The target is a type II toxin-antitoxin system toxin of the RelE/ParE family, from an unclassified Flavobacterium; the sequence used may be just one domain. Its binding site combines a helical face, the loop that follows it and a nearby stretch of strand.

Target sequence: MIADKVAETIFNSTEILKTQPEIFKLDTQKVNNDGSFRIYYVYDYSISYRITDNSIQILRVRHNARKSKKLPWKT

The binder is a nanobody, with three variable loops (CDR1, CDR2 and CDR3) on a supporting framework. Residues are numbered sequentially along each chain, rather than by an antibody scheme.

Starting nanobody: QVQLQESGGGLVQAGGSLRLSCAASRSLSGVLSSNWYRQPPGMQRELVATIYGDGNTNYADSVKGRFTISRDRARNTVYLQMNSLKPEDTGVYYCNAIDLDRRTSRLEAYWGQGTQVTVSS

Computed backbone of the complex, before any changes:
Amino acid sequence: MIADKVAETIFNSTEILKTQPEIFKLDTQKVNNDGSFRIYYVYDYSISYRITDNSIQILRVRHNARKSKKLPWKT
Amino acid sequence: QVQLQESGGGLVQAGGSLRLSCAASRSLSGVLSSNWYRQPPGMQRELVATIYGDGNTNYADSVKGRFTISRDRARNTVYLQMNSLKPEDTGVYYCNAIDLDRRTSRLEAYWGQGTQVTVSS
């Protein structure tokens, strides 16, 4: 299952990110990003994370199958 | 199973230039980032430059405007062009690649053995 592959990738990525937290680019959509908010892509998913003094925090996993469109009034 | 090999290091006078190469032993189809680190004498290893899978780059402040990372996909090689070298650029330079291995679904970190760069005044 693709979801299983994404979960495995996230799990093993935390091991890499502990020693190399800055290897993925800044999340340019994060307002007032002090350099700690990062994003990378696997299997058409985006993974957003935050670098803190003592940890790496996975913030969001989002499927990006195609460019998203803003939908007004969507809640 | 992937080996990275740095080359191009050496002794150079301040103000000079060197080009480092990092050749991969086979094509890496899932590279998310390729990185150059350096370790100055007696200090911790530090990130110098990154090229991402989409071709965007990032640099440490200390090297911006002097160093350029680039990639030749046909040769499986990442380069670091270092201009206007200073004595403080002295250190062992390591290349590193973060690759998504599609067979295992794991991110793998590959490292070279390092190449010495010495900048004399």
């Amino acid at each position: 299952m693709i979801a299983d592959k994404v979960a495995e990738t996230i799990f093993n990525s935390t091991e890499i990110l502990k020693t190399q937290p800055e290897i993925f680019k800044l999340d340019t959509q994060k307002v007032n990003n002090d350099g700690s908010f990062r994003i990378y892509y696997v299997y058409d998913y985006s993974i957003s994370y935050r670098i803190t003094d003592n940890s790496i925090q996975i913030l969001r996993v989002r499927h990006n199958a195609r460019k998203s469109k803003k939908l007004p009034w969507k809640t | 199973q992937v080996q990275l090999q740095e080359s191009g290091g050496g002794l150079v006078q301040a103000g000079g230039s060197l080009r480092l190469s990092c050749a991969a032993s086979r094509s890496l189809s899932g590279v998310l980032s390729s990185n150059w680190y350096r370790q100055p004498p007696g200090m911790q290893r530090e990130l110098v430059a990154t090229i991402y899978g989409d071709g965007n780059t990032n640099y440490a402040d200390s090297v911006k405007g002097r160093f350029t990372i680039s990639r030749d996909r046909a040769r499986n090689t990442v380069y670091l062009q270092m201009n206007s070298l200073k004595p403080e650029d002295t250190g062992v330079y390591y290349c590193n690649a973060i690759d998504l291995d599609r067979r295992t679904s794991r991110l793998e970190a590959y490292w070279g053995q390092g190449t010495q760069v010495t900048v004399s005044s």

All structures here are models, and the binding effects estimated from them have not been tested experimentally. Each trial edits the reference, meaning the best nanobody so far, and is compared with it.

## Trial 1: positions 52 and 100

Problem: What happens with proline in place of Tyr52 in CDR2 and phenylalanine in place of Leu100 in CDR3?

Solution: Predicted affinity is much lower, and no reliable complex emerges. In the reference, Tyr52 lies against target Phe24 and Lys25, and Leu100 against target Val42 and Tyr43. Proline removes a broad ring and constrains the backbone, either of which could matter. Both edits are dropped.

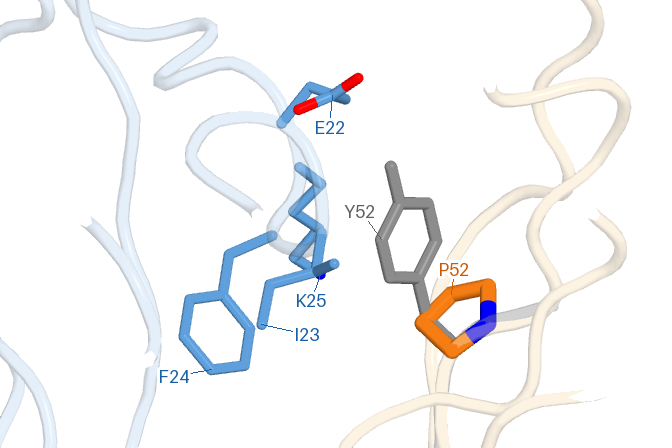
Proline in place of Tyr52, laid onto the reference pose near target Phe24 and Lys25, with the old side chain gray, the new one orange and target residues blue. Each close-up shows one of several predicted models, with close polar atoms joined by dashes; some don't hold up in repeat predictions, and the text doesn't count them.

## Trial 2: positions 32 and 106

Problem: How does the nanobody fare with aspartate in place of Leu32 in CDR1 and lysine in place of Arg106 in CDR3?

Solution: The modelled interface deteriorates sharply, leaving the binding position uncertain. Leu32 normally touches target Phe24, while Arg106 forms salt bridges with target Glu8 and Glu15. Lysine keeps the positive charge, so placing an acid beside a hydrophobic ring seems the harsher edit. The reference stands.

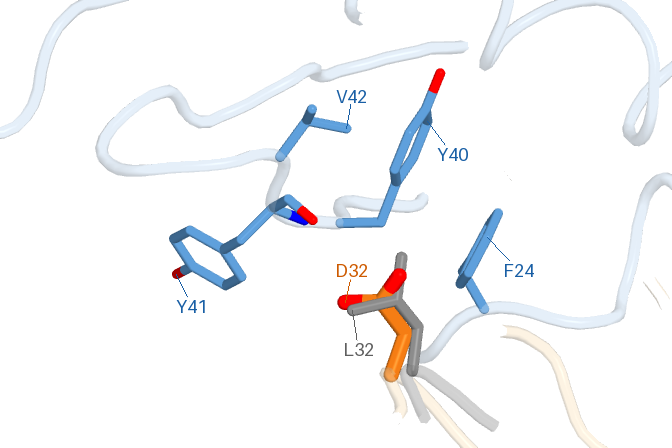
Aspartate in place of Leu32, with target Phe24, Tyr40, Tyr41 and Val42.

## Trial 3: positions 52 and 100

Problem: What about arginine in place of Tyr52 and isoleucine in place of Leu100?

Solution: Predicted affinity is far lower, with no dependable docking. Isoleucine stays hydrophobic but branches nearer the backbone. Arginine trades a ring for a positive charge near target Lys25, which may be repulsive. Neither edit is kept.

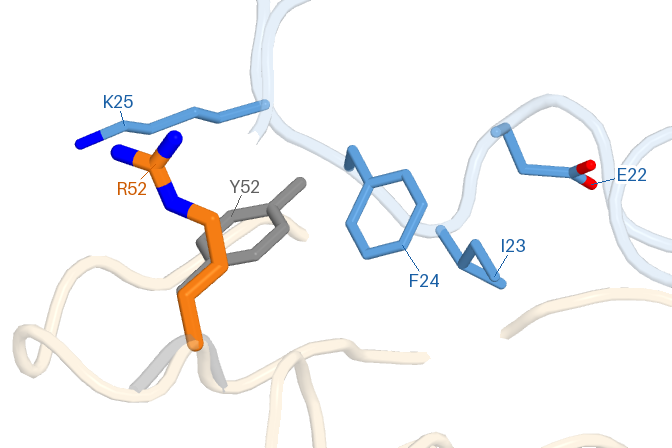
Arginine in place of Tyr52, overlaid on the reference pose beside target Phe24 and Lys25.

## Trial 4: positions 52, 56 and 102

Problem: What follows from arginine in place of Tyr52, lysine in place of Asn56 and glycine in place of Arg102?

Solution: The modelled interface deteriorates severely, and the nanobody cannot be placed with confidence. Asn56 only grazes target Lys25 in the reference, as Arg102 does target Tyr43. Losing Tyr52's packing while adding two positive charges near Lys25 is a plausible cause. The reference is unchanged.

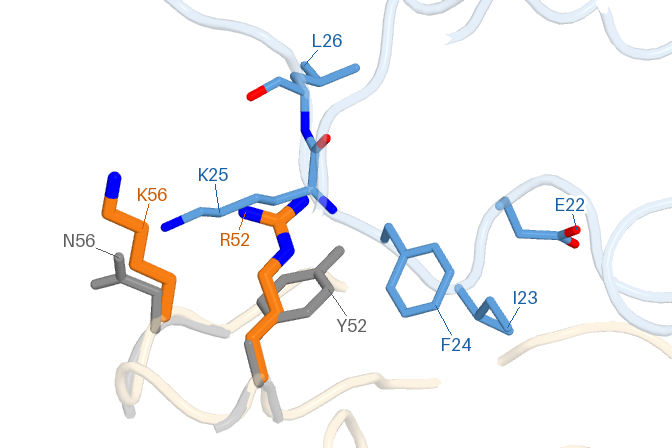
Arginine in place of Tyr52 and lysine in place of Asn56, laid onto the reference pose near target Glu22 to Leu26.

## Trial 5: positions 56, 105 and 109

Problem: What is the effect of glycine in place of Asn56, asparagine in place of Ser105 and asparagine in place of Ala109?

Solution: The modelled interface improves. In CDR3, Asn109 packs against target Ile16 and hydrogen-bonds to target Gln20, both of which alanine scarcely reaches. Asn105 preserves serine's hydrogen bonds to target Thr9 and Tyr43, though not its contact with Lys5, and Gly56 makes no lasting contact. The added reach at 109 may explain the gain, but it is not isolated. All three edits enter the reference.

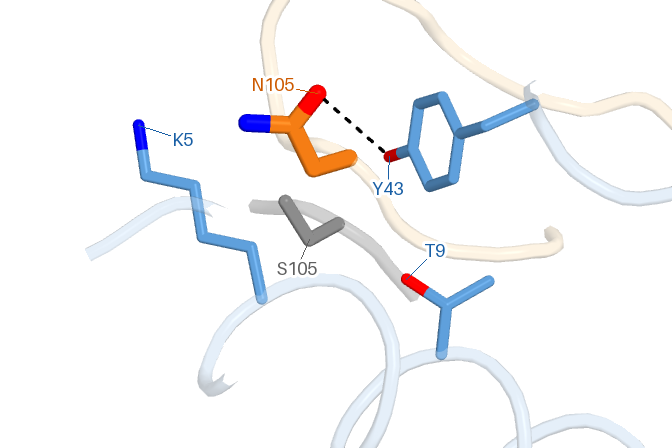
Asparagine in place of Ser105, with target Lys5, Thr9 and Tyr43.

## Trial 6: positions 35, 54 and 98

Problem: What comes of tyrosine in place of Asn35, asparagine in place of Asp54 and threonine in place of Ile98?

Solution: Predicted affinity is much lower, and the model finds no convincing arrangement. Asparagine cannot keep Asp54's salt bridge to target Lys25, and threonine offers less hydrophobic surface than Ile98 presents to target Ile23 and Phe24. Tyrosine may also crowd a spot where Asn35 just brushes Ile23. All three are discarded.

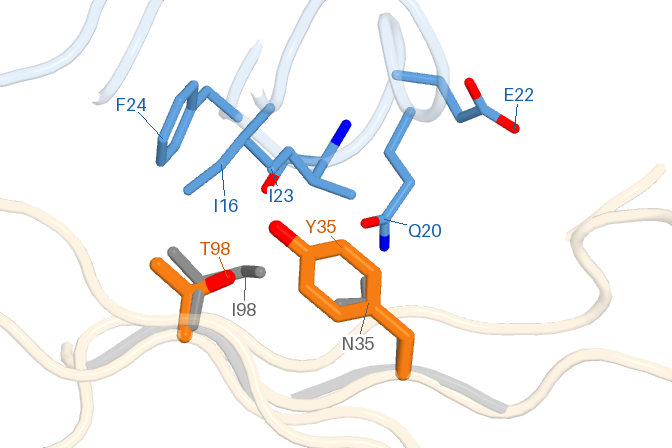
Threonine in place of Ile98 and tyrosine in place of Asn35, overlaid on the reference pose near target Gln20, Ile23 and Phe24.

## Trial 7: positions 54 and 107

Problem: How do alanine in place of Asp54 and tyrosine in place of Leu107 affect the design?

Solution: The modelled interface deteriorates. Ala54 gives up the salt bridge to target Lys25. Tyr107 keeps leucine's contacts along the target helix and adds Val42, but nanobody Ser33 loses its hydrogen bond to target Ile23, and Leu100 and Asn105 lose interactions with target Tyr43. The larger ring may displace its neighbours. The reference stays.

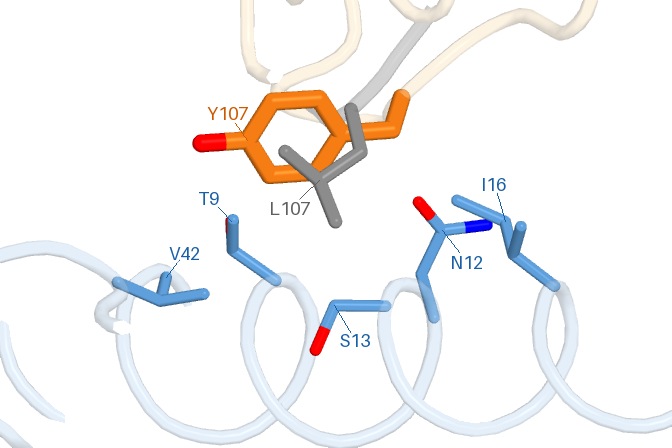
Tyrosine in place of Leu107, with target Thr9, Asn12, Ser13, Ile16 and Val42.

## Trial 8: positions 96 and 109

Problem: What changes with leucine in place of Asn96 and glutamine in place of Asn109, both in CDR3?

Solution: Predicted affinity is lower. Both asparagines hydrogen-bond to target Gln20, and neither replacement does: Leu96 merely rests against it, while Gln109 retains only the packing on target Ile16. Framework Tyr37 also loses its packing against Gln20. That target amide appears to need well-positioned polar partners. Both asparagines remain.

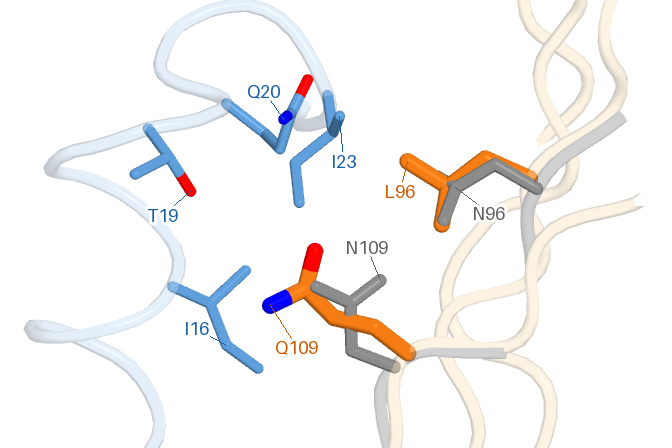
Glutamine in place of Asn109 and leucine in place of Asn96, around target Ile16 and Gln20.

## Trial 9: positions 32 and 52

Problem: What results from proline in place of Leu32 and glutamate in place of Tyr52?

Solution: The modelled interface deteriorates greatly, and no trustworthy complex forms. Both original residues touch target Phe24, and Tyr52 also hydrogen-bonds to its backbone. Glutamate could in principle pair with target Lys25, but altering both hydrophobic contacts probably costs more. The edits are set aside.

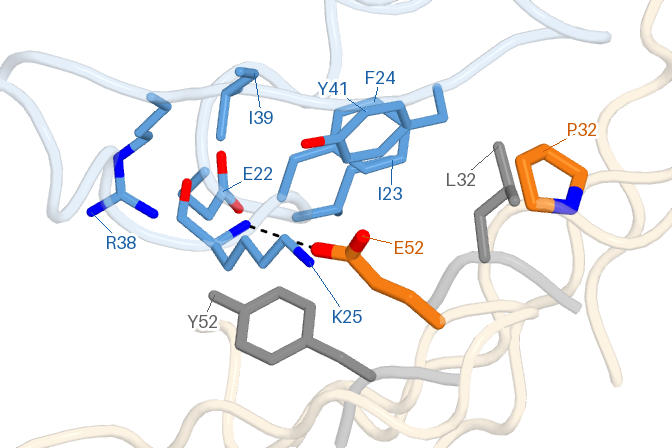
Glutamate in place of Tyr52 and proline in place of Leu32, with target Phe24, Lys25, Arg38 and Tyr41.

## Trial 10: positions 33 and 100

Problem: How does the design respond to alanine in place of Ser33 in CDR1 and tyrosine in place of Leu100?

Solution: Predicted affinity is lower. Tyr100 extends leucine's contact with target Tyr43 to Thr9 and Val42, and adds a hydrogen bond to Tyr43. Alanine, however, lacks the hydroxyl that links Ser33 to the backbone of target Ile23. That single bond may outweigh the added contacts. The reference holds.

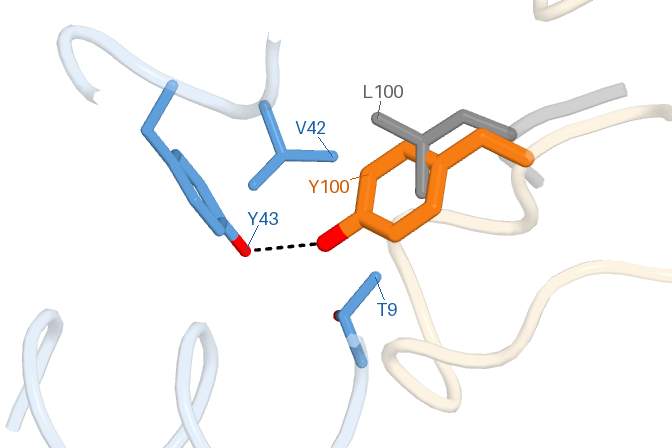
Tyrosine in place of Leu100, with target Thr9, Val42 and Tyr43.

## Trial 11: positions 50 and 53

Problem: What do asparagine in place of Thr50 and serine in place of Gly53, both in CDR2, do?

Solution: Predicted affinity is higher. Direct contacts do not explain it: position 50 still only skims target Glu22 and Ile23, and position 53 stays clear. Neighbouring Tyr52, though, gains packing on Ile23 and hydrogen bonds to target Arg38 and the Glu22 backbone, suggesting a subtly reshaped loop. Although Leu100 loses touch with target Tyr43, and Leu107 with target Ile16, both edits carry forward.

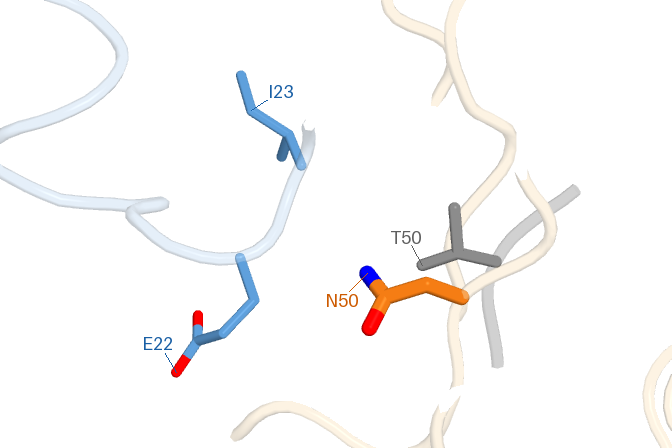
Asparagine in place of Thr50, beside target Glu22 and Ile23.

## Trial 12: positions 33 and 102

Problem: What happens with leucine in place of Ser33 and threonine in place of Arg102?

Solution: The modelled interface deteriorates. Leu33 packs against target Ile23 and Phe24 but cannot make serine's hydrogen bond. Nearby, nanobody Leu32 loses Phe24, and Tyr52 swaps its bond to the target's Glu22 backbone for one to Ile23. Position 102 has no consistent contact either way, so position 33 is the likelier cause. Neither edit is retained.

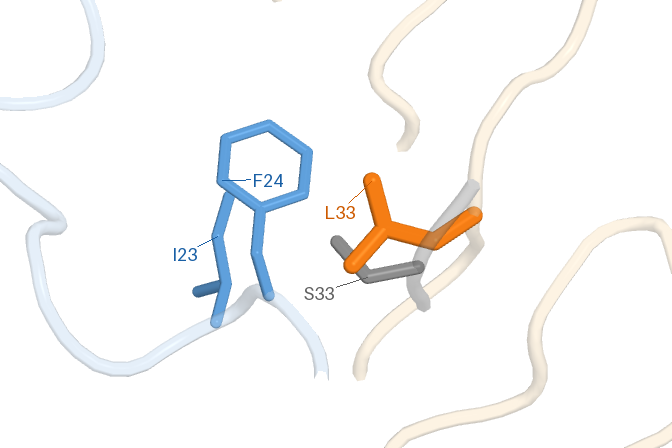
Leucine in place of Ser33, with target Ile23 and Phe24.

## Trial 13: positions 33 and 109

Problem: What about proline in place of Ser33 and alanine in place of Asn109?

Solution: Predicted affinity is far lower, with the docking unresolved. The edits remove the groups that hydrogen-bond to the target's Ile23 backbone and Gln20. Since the starting nanobody docks with Ala109, proline may be the more disruptive. The reference is kept.

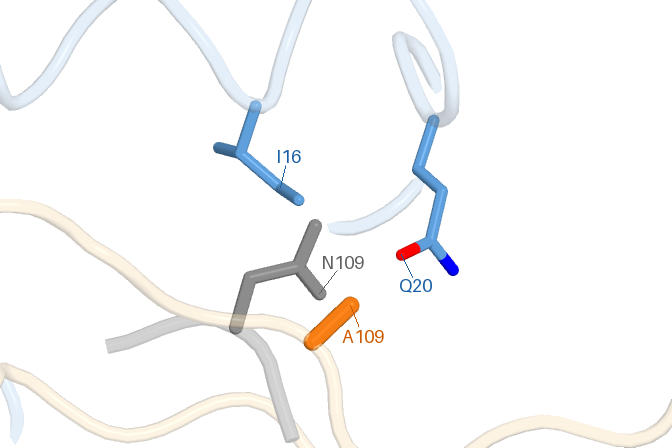
Alanine in place of Asn109, with target Ile16 and Gln20.

## Trial 14: positions 32 and 54

Problem: What follows from tyrosine in place of Leu32 and glutamate in place of Asp54?

Solution: The modelled interface improves. Tyr32 keeps the contact with target Phe24 and reaches the strand, packing against Tyr40 and hydrogen-bonding to the Tyr41 backbone. A long ring with a polar tip seems suited to that span. Glu54 lies against target Lys25, which the shorter aspartate hardly touches in this reference, and Asn50 gains packing on target Glu22. Both edits are adopted.

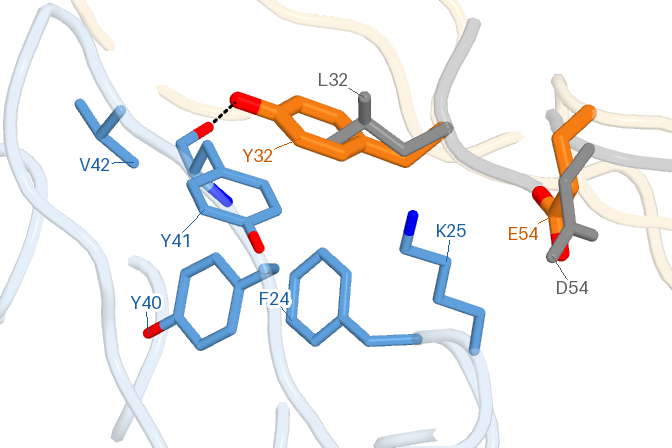
Tyrosine in place of Leu32 and glutamate in place of Asp54, with target Phe24, Lys25, Tyr40 and Tyr41.

## Trial 15: positions 32 and 50

Problem: What is the effect of leucine in place of Tyr32 and threonine in place of Asn50?

Solution: Predicted affinity is much lower. Leu32 still touches target Phe24 but loses Tyr40 and Tyr41. Thr50 lacks asparagine's packing and backbone hydrogen bond at target Glu22, and Glu54 slips from target Lys25. This suggests that one or both outgoing residues matter considerably, and both stay in the reference.

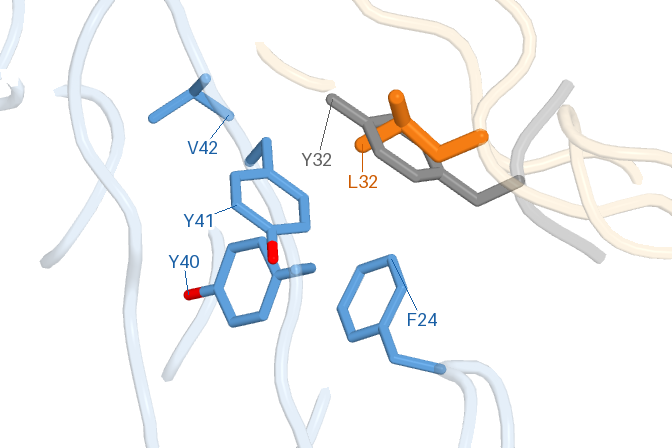
Leucine in place of Tyr32, with target Phe24, Tyr40, Tyr41 and Val42.

## Trial 16: positions 33 and 52

Problem: How does the nanobody fare with glycine in place of Ser33 and asparagine in place of Tyr52?

Solution: The modelled interface deteriorates drastically, with no credible placement. Glycine removes the hydroxyl bonded to target Ile23. Asparagine is probably too short to imitate Tyr52, which covers target Ile23, Phe24 and Lys25 while bonding to Glu22 and Arg38. The edits are dropped.

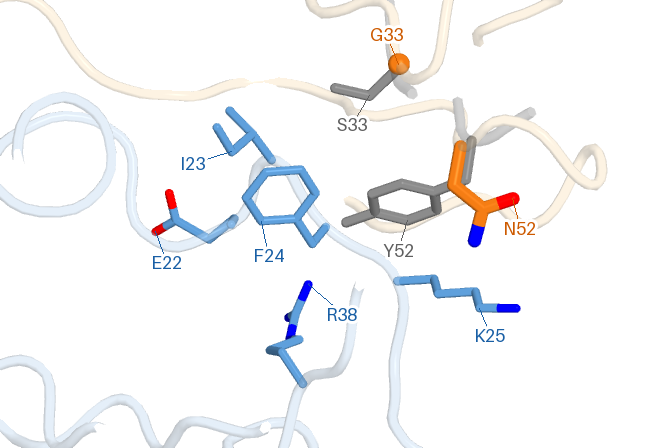
Asparagine in place of Tyr52 and glycine in place of Ser33, laid onto the reference pose near target Glu22 to Lys25 and Arg38.

## Trial 17: positions 52, 96 and 100

Problem: What comes of leucine in place of Tyr52, glutamine in place of Asn96 and arginine in place of Leu100?

Solution: Predicted affinity is far lower, and the complex is poorly defined. Leucine is hydrophobic but lacks tyrosine's ring and hydroxyl, while glutamine may overshoot Asn96's bond to target Gln20. Leu100 only brushes target Thr9, leaving arginine's role unclear. The reference stands.

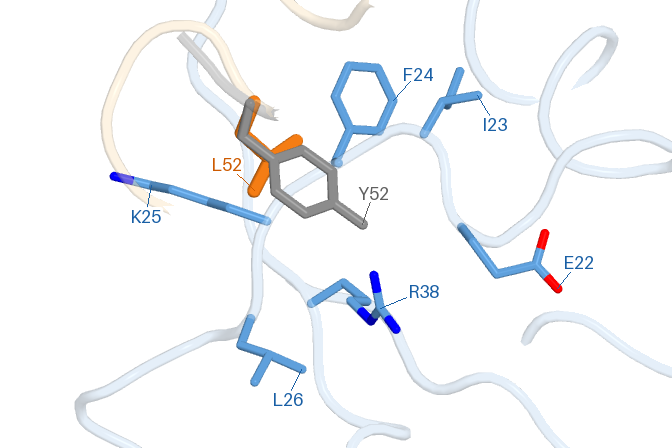
Leucine in place of Tyr52, overlaid on the reference pose near target Phe24, Lys25 and Arg38.

## Trial 18: positions 32, 33 and 52

Problem: What results from phenylalanine in place of Tyr32, aspartate in place of Ser33 and valine in place of Tyr52?

Solution: The modelled interface deteriorates steeply, and the nanobody docks differently. Phe32 now meets target Ser13, Ile16 and Phe24, Asp33 forms a salt bridge with target Lys5, and Val52 scarcely reaches target Asn12. Removing three hydroxyls together probably releases the hold on the target's loop and strand. None of these edits is kept.

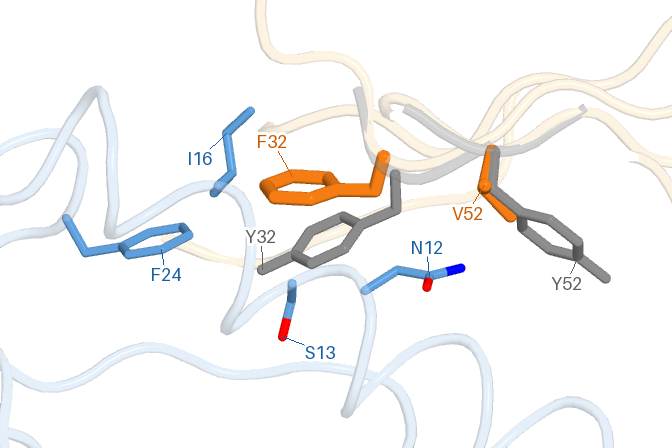
Phenylalanine in place of Tyr32 and valine in place of Tyr52, with the old binder laid onto the new pose near target Asn12, Ser13, Ile16 and Phe24.

## The resulting design

The best design is the one from trial 14, which also carries the edits of trials 5 and 11. Its predicted affinity is much higher than the starting nanobody's, and its interface is modelled with confidence.

Final nanobody: QVQLQESGGGLVQAGGSLRLSCAASRSLSGVYSSNWYRQPPGMQRELVANIYSEGGTNYADSVKGRFTISRDRARNTVYLQMNSLKPEDTGVYYCNAIDLDRRTNRLENYWGQGTQVTVSS

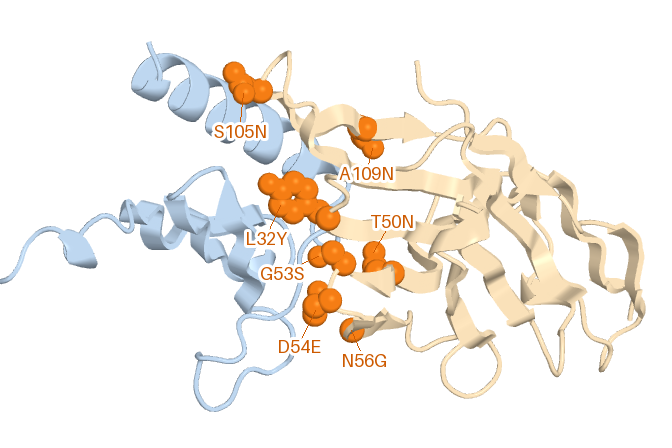
The whole final complex, with the target pale blue, the nanobody pale orange and side chains that differ from the start as orange spheres.

## What this target wants

Along the target loop from Glu22 to Lys25, the predictions favor rings that both pack and hydrogen-bond. Nanobody Tyr52 links this loop to target Arg38, and Tyr32 links it to Tyr40 and Tyr41. Small polar residues, Ser33 and Asn50, engage the loop's backbone, while Ile98 adds hydrophobic packing and Glu54 rests against Lys25.

At target Gln20, the models favor polar partners of the right length: Asn96 and Asn109, supported by framework Tyr37 and Trp111. Nanobody Asn105, Arg106 and Leu107 line the target helix, partly through their own backbone hydrogen bonds.

The predictions argue against replacing Tyr52 or Ser33, putting proline or acid at 32, and trading hydrogen bonds for bulk. Because every trial combines edits, the advice on any single position remains an inference.